Editing a minibinder against a Tannerella forsythia protein

The target is an Arm DNA-binding domain-containing protein from Tannerella forsythia, or possibly one domain of it.

Target sequence: MKSTFRILFYVKRDKQRADGTAPIMCRITVDGQASRFNTKMNINPVYWDAKAAAATGRTKEAMEINSFLNEIKTSIYKFITIC

The starting minibinder has 76 residues: DEEEDDRAFRAVLERARARFRAEGSTRRAAIRFTRRVLRFFRRADERGVSARQELRFLREFLRVLPSLAEEVAREQ

A model of the two together, with the target as the first chain:
């Protein structure tokens, strides 16, 4: 059976902390079934672009977040597509 | 503590790798492998495992993926 496969990053605003940051979650959907995990990255939602699923700006912090999210996405996607 | 949680993660990872191979190293098996490891992450979070240790588990998971993909490609 051919599976549909999607990876999406989003910010869980209902878990915003006192310092204004909220956790970045990863949702993996296969054939309509979602699995989620916490990337352990946190960001102030003001600096999150939901359409791009990425941190905005050129700060060291934003670049480090986007680099790690891309590592997650490419690693999992490559593994699934090679098999 | 941390040593016990590390051992538990390594055991889960080794079992998941063995299952992946036993299931034929297919795309479907790869999806199951991924979900098995993600379930461990969710349970670790629920048990209150430290964020530092959970990040280490996540990084180890990401490190294993290219290794498994290379193994499959080499056997093709």
């Amino acid at each position: 059976m051919k599976s549909t496969f999607r990876i999406l990053f989003y910010v869980k605003r209902d878990k915003q902390r006192a310092d204004g940051t909220a956790p970045i979650m990863c949702r993996i959907t296969v054939d309509g079934q979602a699995s989620r995990f916490n990337t352990k990255m946190n960001i102030n939602p003001v600096y999150w672009d939901a359409k791009a699923a990425a941190a905005t700006g050129r700060t060291k912090e934003a670049m480090e977040i986007n680099s790690f999210l891309n590592e997650i996405k490419t690693s999992i996607y490559k593994f699934i597509t090679i098999c | 503590d941390e040593e016990e949680d590390d051992r538990a993660f390594r055991a889960v990872l080794e079992r998941a790798r063995a299952r992946f191979r036993a299931e034929g190293s297919t795309r479907r098996a790869a999806i199951r492998f991924t979900r098995r490891v993600l379930r461990f992450f969710r349970r670790a979070d629920e048990r209150g495992v430290s964020a530092r240790q959970e990040l280490r588990f996540l990084r180890e998971f990401l490190r294993v993926l290219p290794s498994l993909a290379e193994e499959v490609a080499r056997e093709q």

The site combines a target helix bearing F68, I72, I76, F79, I80 and I82 with strand residues such as V30 and F37 and loop residues such as K40 and C83. The binder meets it mainly through helices 2 and 3. All structures and outcomes here are computed predictions, plausible but untested by experiment. Every edit is made to the binder, and each design is built on and compared with the baseline, the best design so far.

What does L38A do in helix 2? It is predicted to improve binding and joins the baseline. Leucine rested against target F37, whereas alanine only grazes target I28, R36 and F37. Binder R27 gains hydrogen bonds to the backbone of target S3 and C83, and binder I31 reaches target F5, although binder R35 loses a hydrogen bond. The smaller side chain may let the helix settle more favorably.

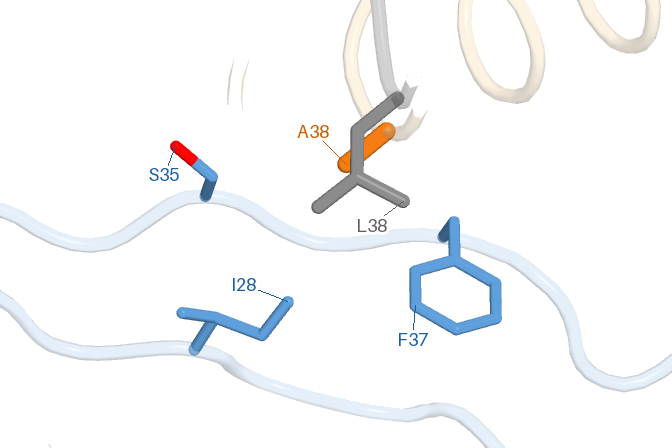
L38A near target I28, S35 and F37, with the old side chain gray, the new one orange and target residues blue. These views use one predicted model apiece and draw its polar contacts as dashes; the text goes by what most predictions agree on, which may be fewer bonds.

How does P66R fare in helix 3? Predicted binding is about the same, so the baseline stays. Proline had no lasting contact, while arginine forms a salt bridge with target E71 and a hydrogen bond to target S75. Losses elsewhere, including binder F41 against target F37 and binder F61 against target I76, may cancel the gain.

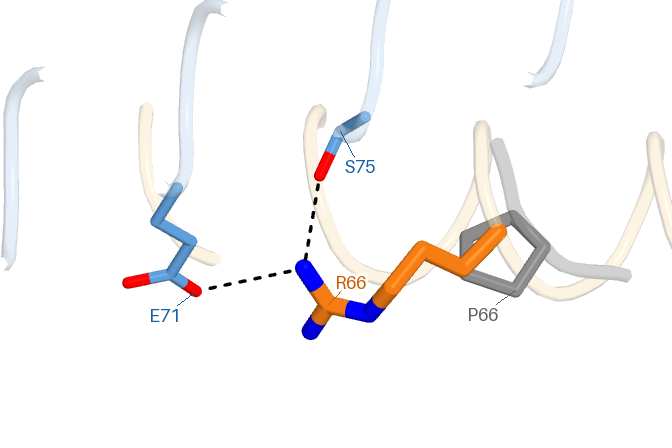
P66R beside target E71 and S75.

What follows from F33L, L65W and A69L together? The modelled interface deteriorates sharply, leaving no reliable placement for the binder. All three original residues lay against the target helix, together covering its S75, I76, F79 and I82. Tryptophan may crowd this surface, but no single edit can be blamed.

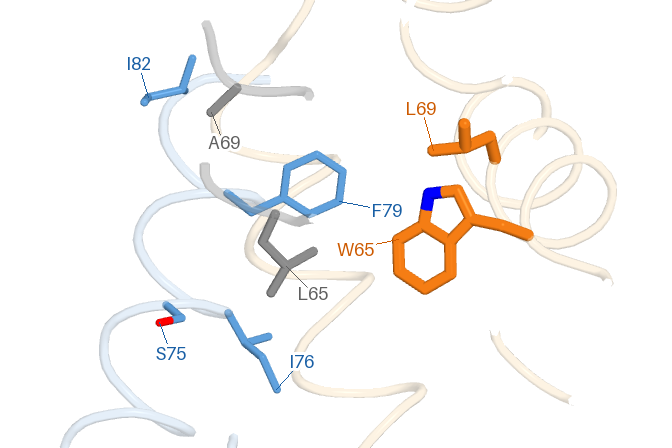
L65W and A69L, overlaid on the baseline pose, by target S75, I76, F79 and I82.

What about A30L, R42A and L55M? This design is predicted to impair binding, and the binder shifts. Its residue 30 leaves target F79, I80 and C83 for F5 and V30, residue 42 loses a glancing contact with target R36, and residue 55 releases target K40. Binder F20 also leaves target F79 and C83, suggesting that the new contacts poorly replace the old.

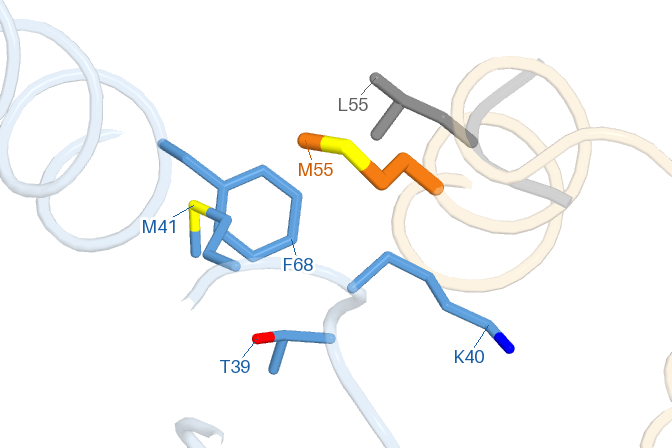
L55M among target T39, K40, M41 and F68.

How does helix 3 respond to A69Q alone? The edit is predicted to impair binding greatly. Alanine sat against target I82, but glutamine lies against target F79, and binder R27 and V72 each lose a contact with target C83. A long polar side chain may fit this hydrophobic patch poorly.

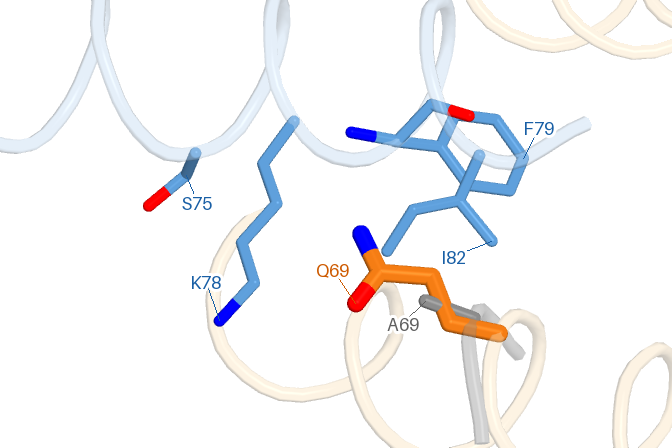
A69Q near target S75, K78, F79 and I82.

What happens with D5P, D45R and R47A? The modelled interface deteriorates severely, and the binder's position becomes uncertain. Of the three, only D45 steadily touched the target, through a salt bridge to its K40. Arginine could repel that lysine, and proline could disturb binder helix 1, but their effects cannot be separated.

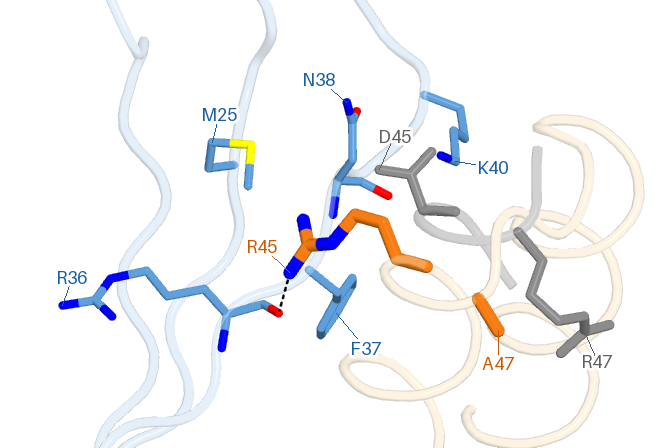
D45R and R47A with target R36, F37, N38 and K40.

Does R28Y in helix 2 make a difference? It is predicted to impair binding. Arginine had no persistent target contact, tyrosine merely brushes target S3, and binder A69 gains contact with target F79. These changes do not explain the decline.

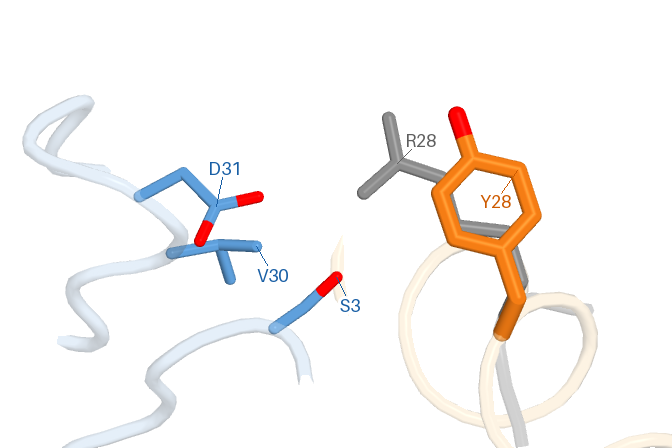
R28Y near target S3, V30 and D31.

What comes of enlarging a helix 2 ring with F41W? The modelled interface deteriorates greatly, with no dependable bound arrangement. Phenylalanine lay against target F37, and the larger indole probably lacks room there. Even an exchange between aromatic residues can change shape too much.

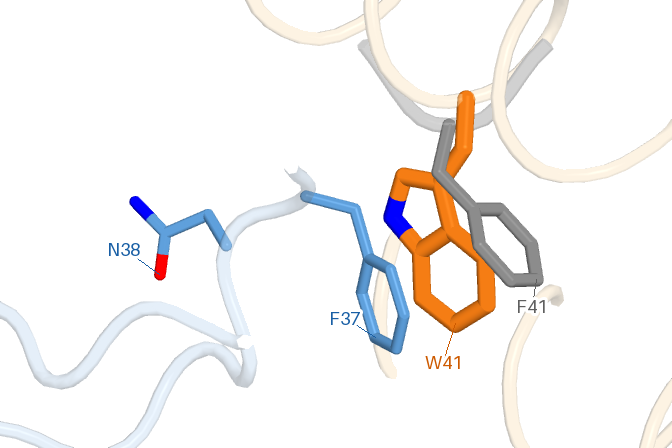
F41W, overlaid on the baseline pose, beside target F37 and N38.

How do F20L, E54D and L62M fare as a set? They are predicted to impair binding severely, and no trustworthy complex emerges. Binder F20 covered target F79 and C83, binder E54 paired with target K40, and binder L62 nestled against target F68, E71 and I72. Each edit preserves chemical class but alters shape or reach, so any could contribute.

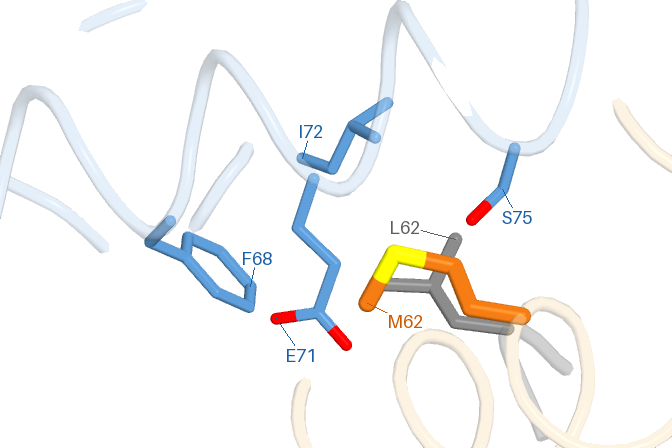
L62M with target F68, E71, I72 and S75.

And L62N on its own? The modelled interface deteriorates sharply, and the binder cannot be placed reliably. Leucine supplied a nonpolar surface for target F68 and I72. Shorter, polar asparagine probably sacrifices that packing and puts an amide where hydrogen-bond partners are scarce.

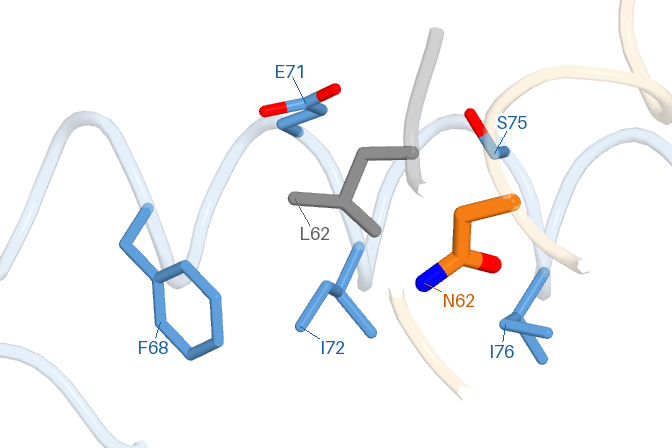
L62N near target F68, E71, I72, S75 and I76.

What is the effect of R59K in helix 3? The modelled interface holds about level, and the baseline keeps arginine. Either side chain leans on target F68, plausibly through its hydrocarbon stem. Elsewhere, binder R27 comes close to the similarly charged target K2.

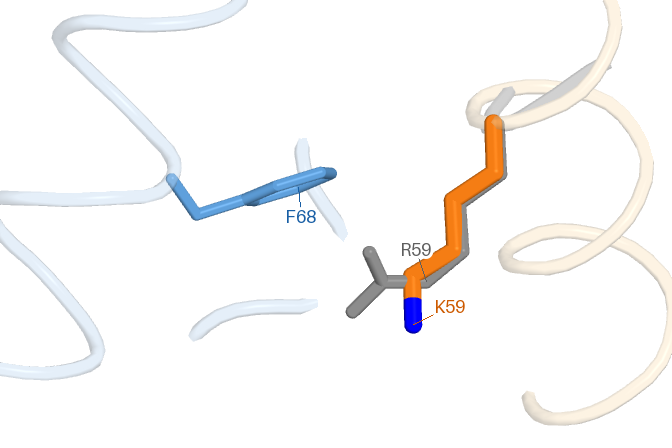
R59K beside target F68.

What does R17A do in helix 1? It is predicted to impair binding greatly. Neither side chain steadily touches the target, and the only loss is between binder L55 and target M41. The contacts do not account for so large an effect, though arginine might support the binder's own fold.

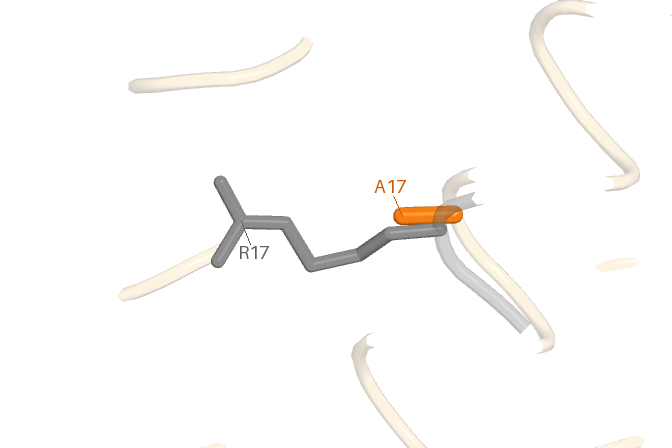
R17A, with no target residue close enough to draw.

What if E54Q removes a charge from helix 3? The modelled interface improves, and the baseline now carries L38A and E54Q. Glutamine still lies against target K40 but gives up glutamate's salt bridge, so the contacts alone do not explain the gain. Binder D45 also pairs with that lysine, perhaps making a second acid unnecessary.

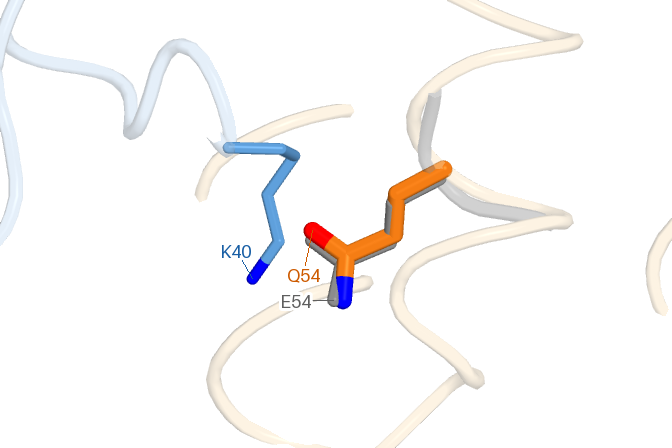
E54Q beside target K40.

How does helix 2 take R28Q, A38R and D45L? The modelled interface deteriorates severely, leaving the binding geometry unresolved. In the baseline, binder R28 hydrogen-bonds to target S3, binder A38 sits against target F37, and binder D45 engages target N38 and K40. Crowding by the new arginine and removal of the salt bridge are both plausible causes.

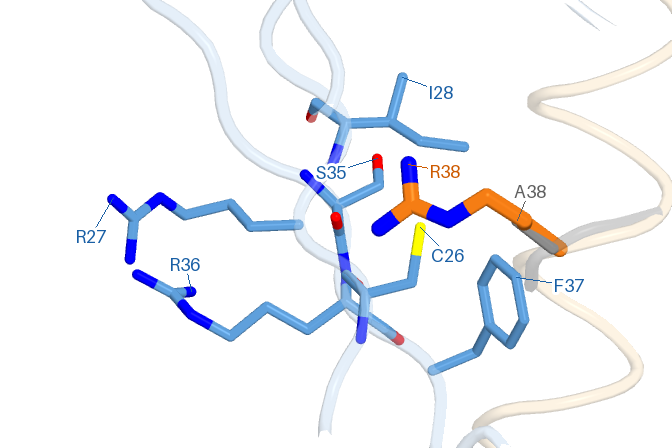
A38R, overlaid on the baseline pose, near target I28, S35, R36 and F37.

What does the charge reversal R42D bring to helix 2? It is predicted to impair binding. Arginine skimmed target R36 and F37, while aspartate skims only R36 and forms no salt bridge despite the opposite charge. Such faint contacts leave the cause unclear.

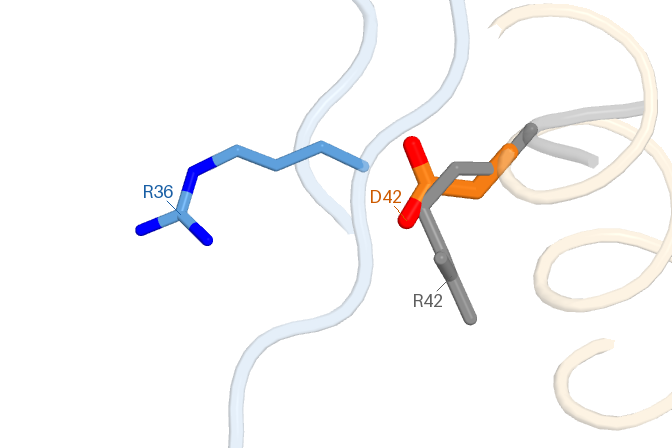
R42D beside target R36.

What results from R27Q, A51L and L65F? Together they are predicted to impair binding greatly, with no credible placement of the binder. Its R27 touched target K2 and I80 and hydrogen-bonded to the target backbone, A51 grazed target K40, and L65 covered target S75, I76 and F79. Lost reach or added bulk could be responsible.

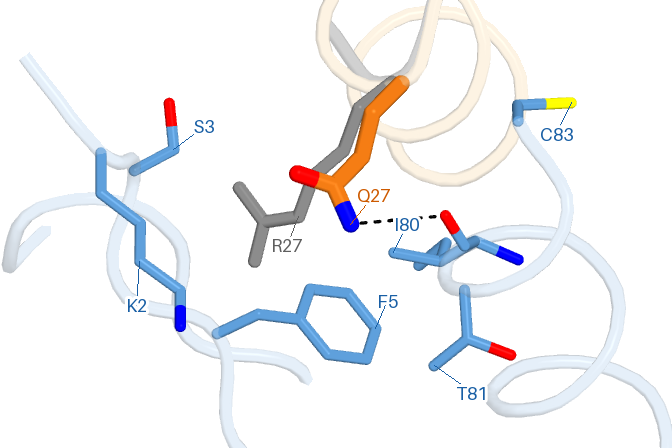
R27Q among target K2, S3, F5, I80 and C83.

How do R35M, A69T and A73R fare? The modelled interface improves, and all three enter the baseline. Methionine gives up arginine's hydrogen bond to target S35, keeps target V30 and adds target I28. Threonine touches both target F79 and I82, where glutamine had lost I82. Binder R73 reaches target I82, which alanine did not, and binder V72 joins it, while binder L55 loses target K40. Broader hydrophobic packing may explain the gain, but the credit belongs to the set.

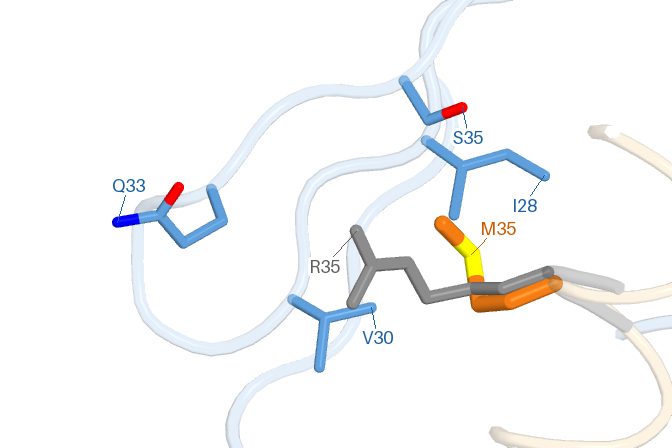
R35M near target I28, V30, Q33 and S35.

The best design carries R35M, L38A, E54Q, A69T and A73R, which together are predicted to improve binding greatly over the start.

Its sequence: DEEEDDRAFRAVLERARARFRAEGSTRRAAIRFTMRVARFFRRADERGVSARQQLRFLREFLRVLPSLTEEVRREQ

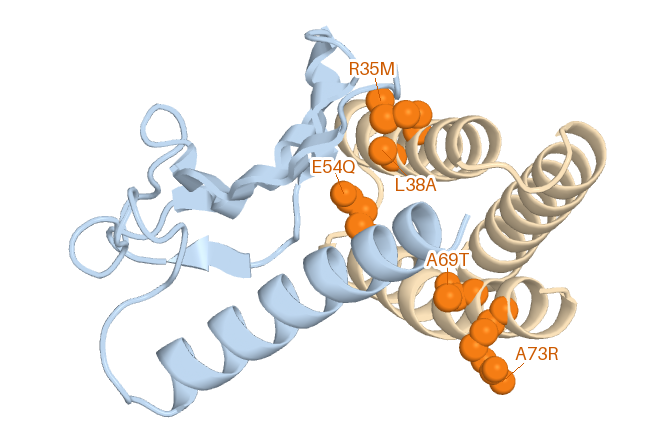
The final complex, with the target pale blue, the binder pale orange and side chains changed from the start as orange spheres.

The predictions favor a close, largely hydrophobic fit along the target helix. Binder L55, L58 and L62 surround target F68, binder F61 and L65 cover target I76, and binder F20, A30, F33 and L68 gather at target F79. Binder T69, V72 and R73 extend this surface to target I82. On the target strands, binder I31 and M35 supply nonpolar contacts, while a small residue at binder position 38 and phenylalanine at 41 suit target F37.

Among polar residues, the favored design has binder R27 bonding to the target backbone, and acidic D45 with neutral Q54 beside target K40. The predictions also favor keeping binder R17, R28 and R42 despite their sparse contacts. They argue against tryptophan at binder position 41, asparagine at 62 and glutamine at 69, and against assuming that an extra salt bridge makes a better interface.